Substitutions in a nanobody designed against sigma-24

The target is RNA polymerase subunit sigma-24 from an unclassified Acidobacteriota bacterium, possibly a single domain of it.

Target sequence: MTAQEALFVSRLKANEDAAYDELVRTYSGPIYHVAYRMTGDAAEASDAVQDIFLKIFRNIGGFKGEAALKTWIFKIAFSEILNRLRWWKRRHRYATLSLDESPNGNTPGDGVADGGPTPEEVLQAKEREDAIQQALRRLSHEHRSIIVLRDIEGFSYTEIADVLGISMGTVKSRLARARADLKKSLMRYLSVRYL

Starting nanobody (both chains are numbered sequentially): EVQLVESGGGLVQAGGSLRLSCAASGSIISYYLMRWYRQAPGKQRELVASIGYVGNIEYVDSVKGRFTISRDNAENTLYLQMNSLKPEDTAVYYCWDTLSFLLGLDYWGQGTQVTVSS

Predicted structure:
């Protein structure tokens, strides 16, 4: 943990409002995106973000700096997300999750481009995104987690091992199996749309 | 069909700058891990930089502080700003997208040539 990060952590432990605001600005988007990829549901992802920050605020006093702050935050985030997914599974979750909303911070064609995508391109992009989210949902929670961390968010193998509490060997072997499963799930979509 | 098209290369003197672009058709590259690779003559293709969806960025040590990877979601474009260029940076530069990799579609575009003269 750097000296600058240690100072920031001390400000959080001292309940400084500006430090908490900075924490939320820095991590709410990344946590939301991870939660959305894991749940496939914007409302569930938003709820998870709130619970995750409550847990961060309650537990920052006990943070000992043995890991990077980012790693510790995402450890809390994945613990909460996985608990929510397991809870739904155990209670024979309802037949339909709410999947009718687009991801919050990631709308195609937002911005300043004059020659943005045509209506047909926007529709195709949405269909691709829906197919990818369905393929992620078909993965086990373990396989989904490692794909999201590595292949979408770009966490290092060492960071993934720390976040998930697994060995480096397990990271590598689980990633290989998860990628194979994801490819199989996407092949049905690709054989229809991209052959 | 997804195609990755690199551009922005050229001949530049040592100490100069170039900005590479990678455009993708038929995909939204802003949602996934993206990378730049380079390949010098007679050498293996090597990673230069990567950028995750929410901004996790990694660089190879030899380019840290000189190169900046970025993405523009509105233009569906990946960039590599290269400053303080050295003759050792001479290579063909390729962009790479994790979705194509996961699907077993090992697509490498033609790349864009960067040549740095002393």
């Amino acid at each position: 943990m750097t000296a600058q990060e240690a100072l920031f952590v001390s400000r959080l432990k001292a309940n400084e409002d500006a430090a908490y605001d900075e924490l939320v600005r820095t991590y709410s988007g990344p946590i939301y995106h991870v939660a959305y990829r894991m749940t496939g549901d914007a409302a569930e992802a938003s709820d998870a973000v709130q619970d995750i920050f409550l847990k961060i605020f309650r537990n920052i006093g006990g943070f000992k700096g043995e890991a990077a702050l980012k790693t510790w935050i995402f450890k809390i985030a994945f613990s909460e997300i996985l608990n929510r997914l397991r809870w739904w599974k155990r209670r024979h979750r309802y037949a339909t999750l709410s999947l009718d909303e687009s991801p919050n911070g990631n709308t195609p064609g937002d911005g300043v481009a004059d020659g943005g995508p045509t209506p047909e391109e926007v529709l195709q992009a949405k269909e691709r995104e829906d197919a990818i989210q369905q393929a992620l949902r078909r993965l086990s929670h373990e396989h989904r987690s490692i794909i999201v961390l590595r292949d979408i968010e770009g966490f290092s193998y060492t960071e993934i091992a720390d976040v998930l509490g697994i060995s480096m060997g397990t990271v590598k072997s689980r990633l290989a199996r998860a990628r194979a499963d994801l490819k199989k799930s996407l092949m049905r979509y690709l054989s229809v749309r991209y052959l | 069909e997804v195609q990755l098209v690199e551009s922005g290369g050229g001949l530049v003197q040592a100490g100069g700058s170039l900005r590479l672009s990678c455009a993708a058709s038929g995909s939204i590259i802003s949602y996934y891990l993206m990378r730049w690779y380079r390949q010098a003559p007679g050498k293996q293709r090597e990673l230069v930089a990567s950028i995750g969806y929410v901004g996790n960025i990694e660089y190879v040590d030899s380019v840290k502080g000189r190169f900046t990877i970025s993405r523009d979601n509105a233009e569906n474009t990946l960039y590599l700003q290269m400053n303080s260029l050295k003759p050792e940076d001479t290579a063909v530069y390729y962009c790479w997208d994790t979705l194509s990799f996961l699907l077993g579609l090992d697509y490498w575009g033609q790349g864009t040539q960067v040549t740095v003269s002393s």

Every structure and binding effect described here is a computational prediction, not a measurement.

1. Does I28→L/L102→I disrupt the binder's association with the target? Result: No, predicted association is about the same as for the parent, the best design so far. In CDR1, binder residue 28 keeps the target's A125 but loses P108. In CDR3, residue 102 keeps the target's D151 but loses L182. Both substitutions only move a branch in a hydrophobic side chain, which may be why they are tolerated. The starting design remains the parent.

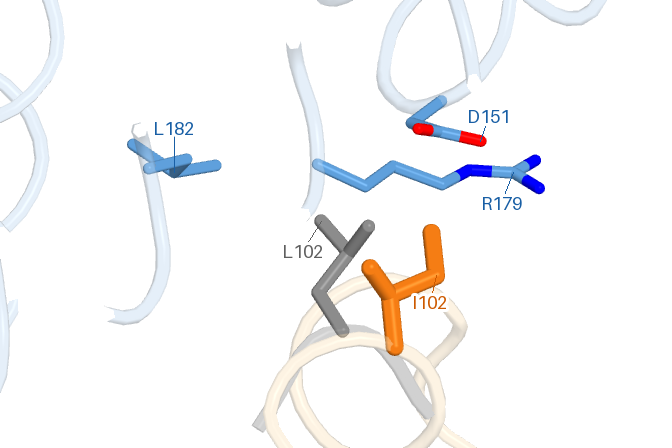
L102→I beside the target's D151, R179 and L182, with the old side chain gray, the new one orange and target residues blue. Dashes in these pictures mark polar contacts in a single prediction; the discussion ignores those that don't recur across predictions.

2. For binding to the target, is the T98→D variant an upgrade or a downgrade? Result: A predicted downgrade. The CDR3 threonine only grazes the target's D151, and aspartate puts a second negative charge next to that residue. Repulsion is the likely cost, so the parent stays.

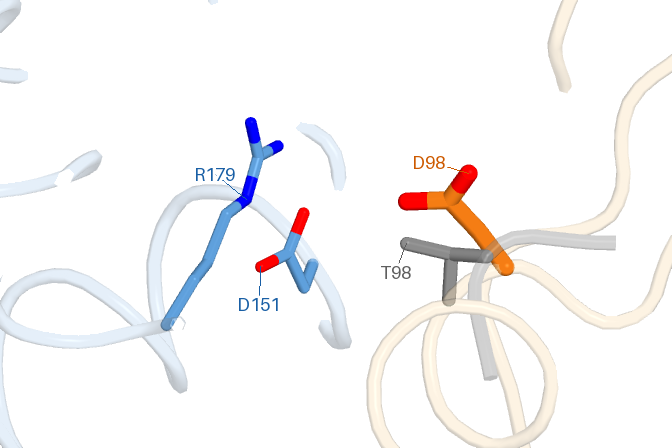
T98→D with the target's D151 and R179.

3. Does N56→R/G104→M favour binding or disfavour it? Result: It strongly disfavours predicted binding and is dropped. In the parent, N56 of CDR2 hydrogen-bonds to the target's K70 and E153 backbone, while G104 of CDR3 brushes the target's K183. The variant cannot be placed reliably. Arginine near a lysine could be at fault, as could added bulk at the glycine.

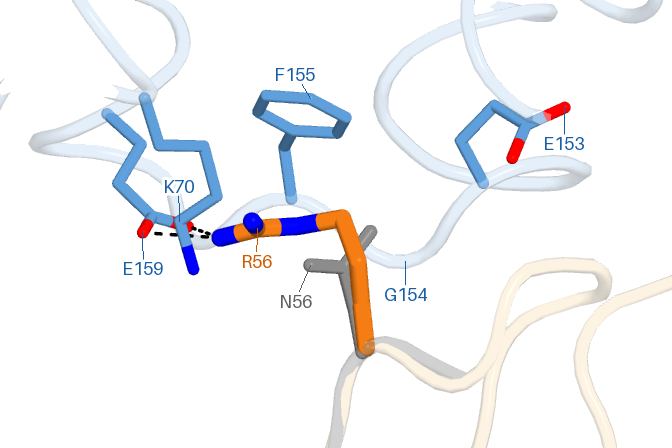
N56→R with the target's K70, E153, G154 and F155.

4. If L33→R/V54→S were made, would binding to the target suffer? Result: No, predicted binding would actually improve. The CDR1 leucine lies against the target's D151 and G154. Arginine keeps these contacts and adds a salt bridge and a backbone hydrogen bond with D151, despite the target's nearby R150 and R179. In CDR2, serine keeps valine's contact with the target's P30 and gains a hydrogen bond to E153. Both plausibly suit this acidic patch, and the pair becomes the new parent.

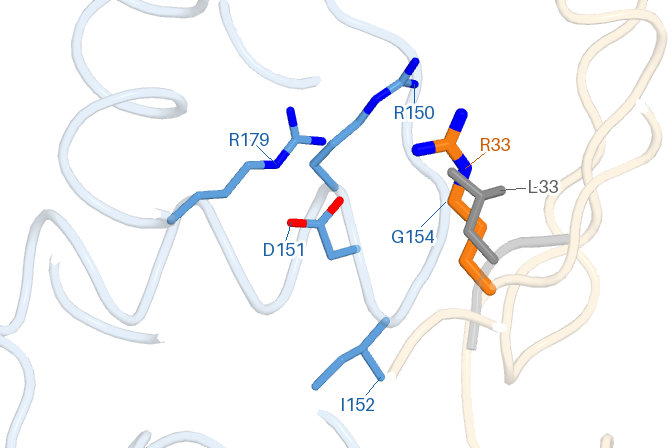
L33→R with the target's R150, D151, G154 and R179.

5. Does Y32→K/L102→R disrupt association? Result: Yes, predicted association is severely disrupted. The CDR1 tyrosine hydrogen-bonds to the target's E129 and rests against I132 and I152, all of which lysine hardly reaches. Residue 102 leaves the target's D151 and L182 for the like-charged R179, and the binder shifts. Charge probably fits poorly at one or both of these partly hydrophobic sites. The parent is kept.

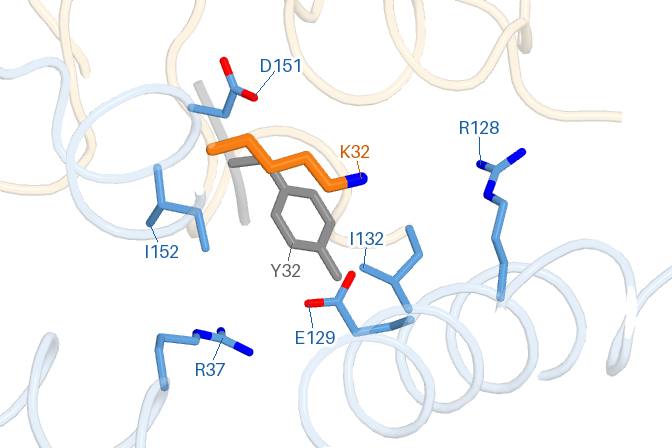
Y32→K with the target's E129, I132, D151 and I152.

6. Is R33→L/T98→S an upgrade or a downgrade? Result: Neither; a sideways move in predicted binding. Leucine gives up the salt bridge to the target's D151 but touches D151, I152 and G154. Serine replaces threonine's contact with D151 by a hydrogen bond to its backbone. The changes may offset each other, or the bridge may matter little. Neither is carried forward.

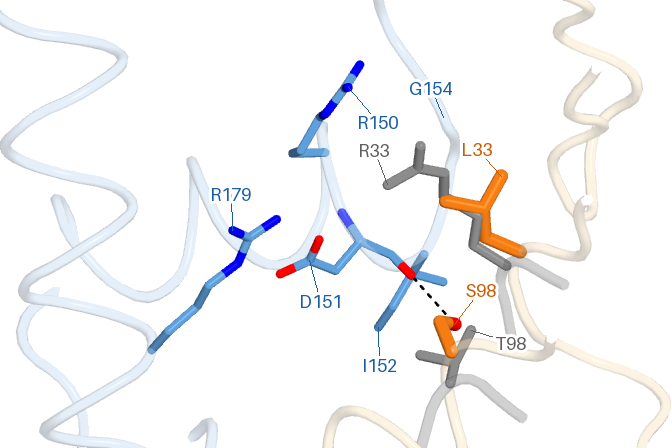
R33→L/T98→S with the target's R150, D151, I152 and G154.

7. Does S54→N/E58→L favour binding or disfavour it? Result: It heavily disfavours predicted binding. In the parent's CDR2, S54 hydrogen-bonds to the target's E153 beside P30, and E58 forms a salt bridge with the target's R150. No dependable complex emerges for the variant. Leucine cannot make that bridge and asparagine may crowd its site, but the two effects cannot be separated. The parent stands.

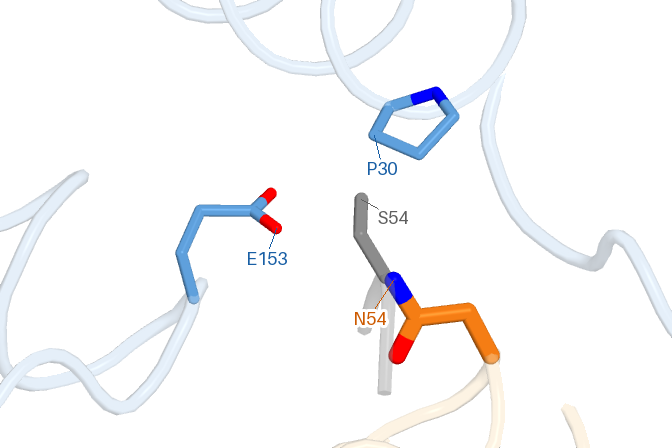
S54→N with the target's P30 and E153.

8. If G26→D/L102→I were made, would binding suffer? Result: No, it is predicted to improve. The CDR1 glycine only skims the target's E121, whereas aspartate forms a salt bridge with R128. Residue 102 trades the target's D151 for K183 and keeps L182. The bridge is an appealing explanation, since L102→I brought no gain in trial 1, but its companion and parent were different there. Both substitutions enter the parent.

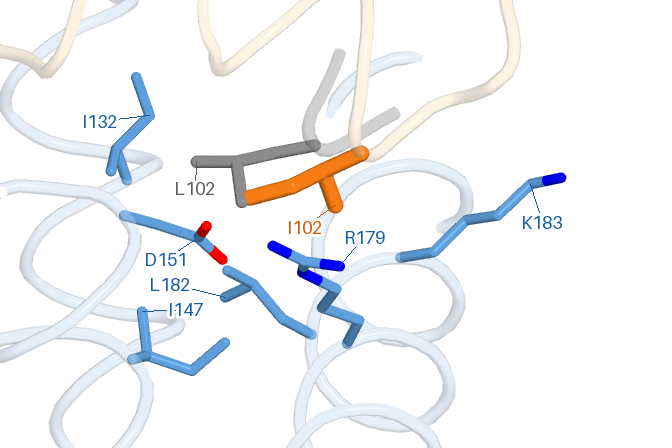
L102→I with the target's D151, R179, L182 and K183.

9. Does Y31→L/F101→D disrupt association? Result: No, predicted association is essentially unaffected. Y31 in CDR1 touches the target's E129, while leucine makes only glancing contacts. F101 in CDR3 lies against the target's R179, yet aspartate finds no stable partner despite its opposite charge. The binder shifts, and its I28 meets the target's I132, perhaps compensating. The parent is unchanged.

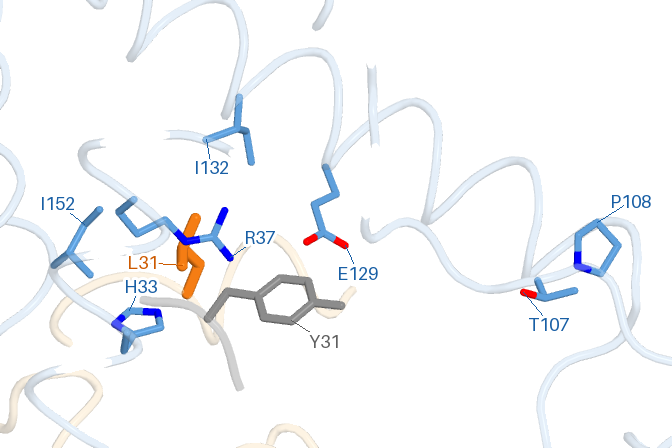
Y31→L with the target's H33, R37, E129, I132 and I152.

10. Is D26→V/T98→K an upgrade or a downgrade? Result: A large predicted downgrade, so the parent stays. Valine loses the salt bridge to the target's R128. Lysine loses threonine's hydrogen bond to the target's D151 backbone and ends up near the positive R179 as the binder moves. Together with trial 2, this suggests that position 98 tolerates neither charge, though valine may share the blame.

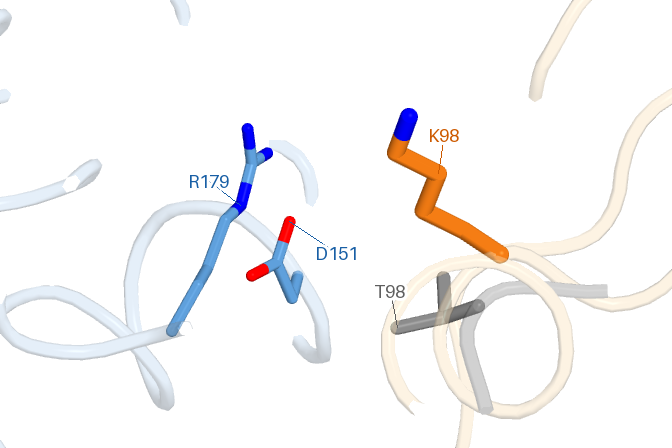
T98→K with the target's D151 and R179.

11. Does Y53→L/L103→M favour binding or disfavour it? Result: Neither, the prediction suggests. In CDR2, leucine loses tyrosine's contact with the target's E153 but keeps H33, I152 and the backbone hydrogen bond to I152. In CDR3, methionine keeps the target's L186 while losing K183 and M187. Hydrophobic character may be enough at both sites. Neither substitution is adopted.

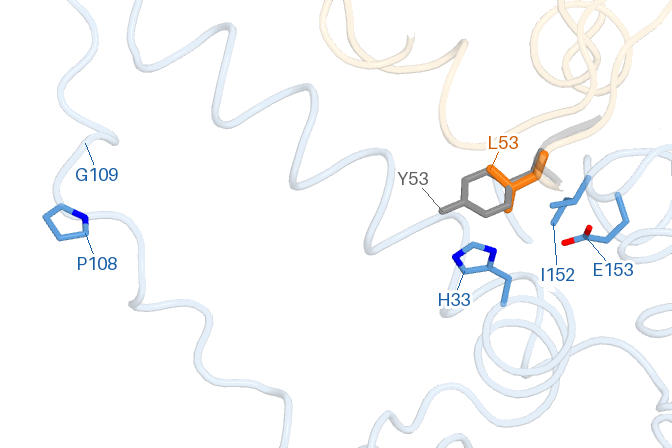
Y53→L with the target's H33, I152 and E153.

12. If Y32→F were made, would binding suffer? Result: No, predicted binding would improve. Removing the hydroxyl ends the hydrogen bond to the target's E129, and the ring keeps I152 but leaves R37 and I132. These losses do not explain a gain. The binder also shifts, bringing its framework V2 against the target's Y194 and its D26 and I28 against R128, so the benefit may come from the new seating. This variant becomes the parent.

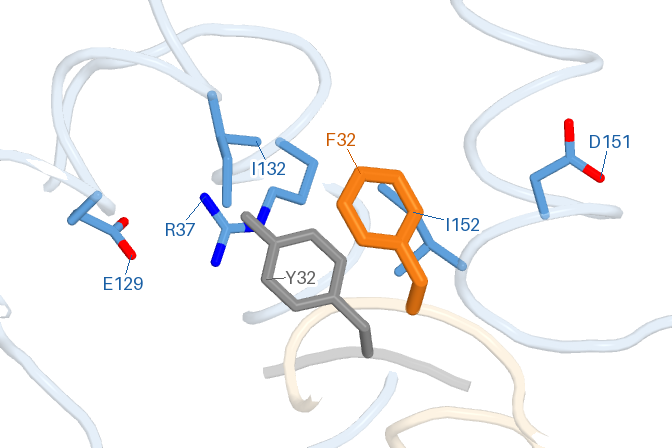
Y32→F with the target's R37, E129, I132 and I152.

13. Does D26→P disrupt association? Result: No, predicted association barely changes. Proline loses the salt bridge to the target's R128 and makes no lasting contact, and the binder's V2, I28 and L99 leave the target's Y194. These contacts appear dispensable here, which weakens the explanations offered in trials 8 and 12. The parent keeps D26.

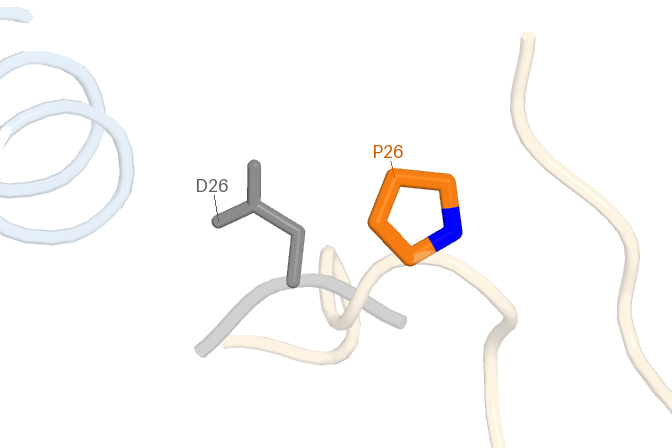
D26→P, with the old binder laid onto the new pose and no target residue close enough to draw.

14. Is Y31→R/N56→D an upgrade or a downgrade? Result: A steep predicted downgrade, with no trustworthy placement of the binder. The parent's Y31 touches the target's R37 and I132 and hydrogen-bonds to E129, while its N56 bonds to the target's K70 and E153 backbone. Arginine might be repelled by R37, and aspartate cannot donate a hydrogen bond as the amide can. Either could be responsible, and both are discarded.

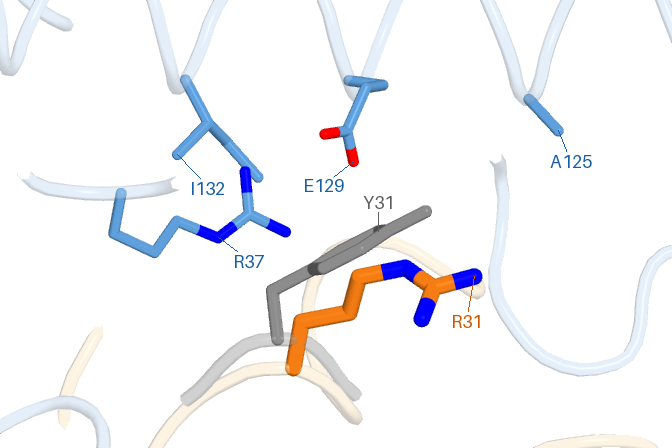
Y31→R laid onto the earlier design's pose, with the target's R37, E129 and I132.

15. Does G52→L/F101→V favour binding or disfavour it? Result: It sharply disfavours predicted binding and leaves the binder's position uncertain. G52 in CDR2 sits just off the target's I152, E153 and G154, where leucine may not fit. Valine removes the ring that lies against the target's R179. Since trial 9 tolerated losing that ring, crowding at 52 is the likelier cause, though unproven. The parent is retained.

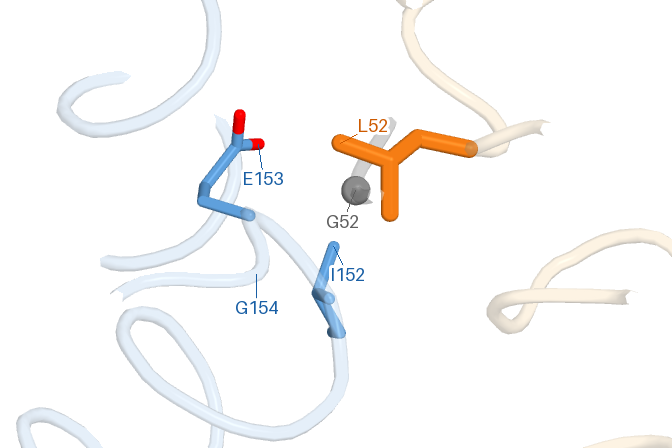
G52→L with the target's I152, E153 and G154.

16. If D26→G/D97→N were made, would binding suffer? Result: No, it is expected to hold steady. Glycine forfeits the salt bridge to the target's R128, and CDR3 residue 97 has no consistent target contact before or after. The binder's F32 gains contact with the target's I132 and D151. Again the bridge looks optional, and the parent stays.

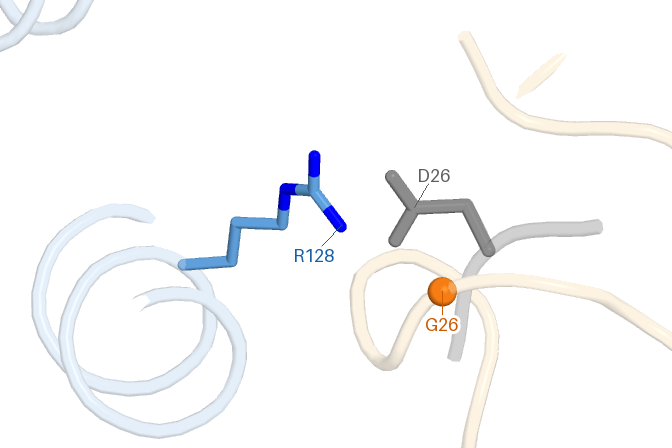
D26→G with the target's R128.

17. Does F32→Y/R33→L disrupt association? Result: Yes, predicted association is weakened. Tyrosine adds the target's I132 to the ring's contact with I152. Leucine keeps the backbone hydrogen bond with the target's D151 but loses the salt bridge and the bond to the R150 backbone. The binder's contacts with the target's Y194 also go. Undoing the gain of trial 12 could account for this, so the arginine's share is unclear. The parent is kept.

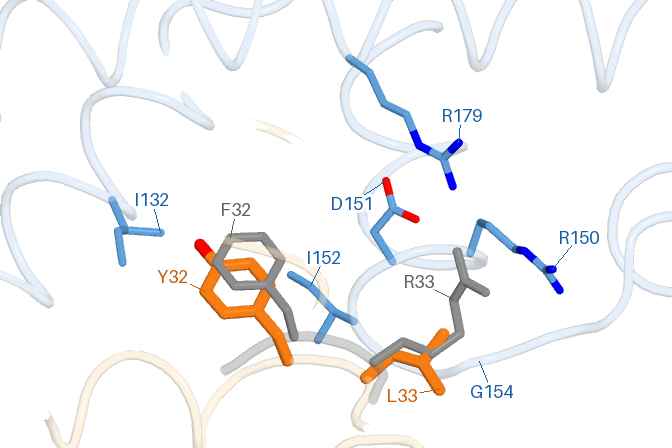
F32→Y/R33→L with the target's I132, R150, D151 and I152.

The best design comes from trial 12. It carries G26→D/Y32→F/L33→R/V54→S/L102→I, has a confidently modelled interface, and is predicted to bind far better than the starting nanobody.

Final sequence: EVQLVESGGGLVQAGGSLRLSCAASDSIISYFRMRWYRQAPGKQRELVASIGYSGNIEYVDSVKGRFTISRDNAENTLYLQMNSLKPEDTAVYYCWDTLSFILGLDYWGQGTQVTVSS

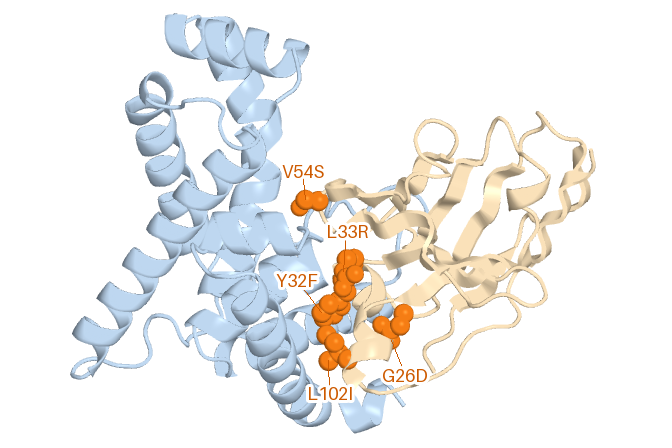
The final complex, with the target pale blue, the binder pale orange and the side chains that differ from the start as orange spheres.

The predictions favour a binder built around the target's stretch from R150 to G154. Binder F32 meets I152, and it is the only substitution shown to help on its own. Binder R33 pairs with D151 and S54 hydrogen-bonds to E153, though they helped as a pair and leucine at 33 was tolerated alongside S98. The binder's N56, bonded to K70 and E153, and its E58, paired with R150, are worth keeping, since every variant that changed either fared much worse, always with a second substitution.

Around this core, the models favour hydrophobic side chains at binder positions 53, 102 and 103, facing the target's I152, L182 and L186 respectively, with some freedom of shape. Positions 26, 31 and 101 look more forgiving. Position 98 seems to need a small, neutral residue such as threonine or serine, and aspartate there is the clearest thing to avoid. On the weaker evidence of paired substitutions, the predictions also argue against bulk at 52 or 104 and positive charge at 31, 32, 56, 98 or 102.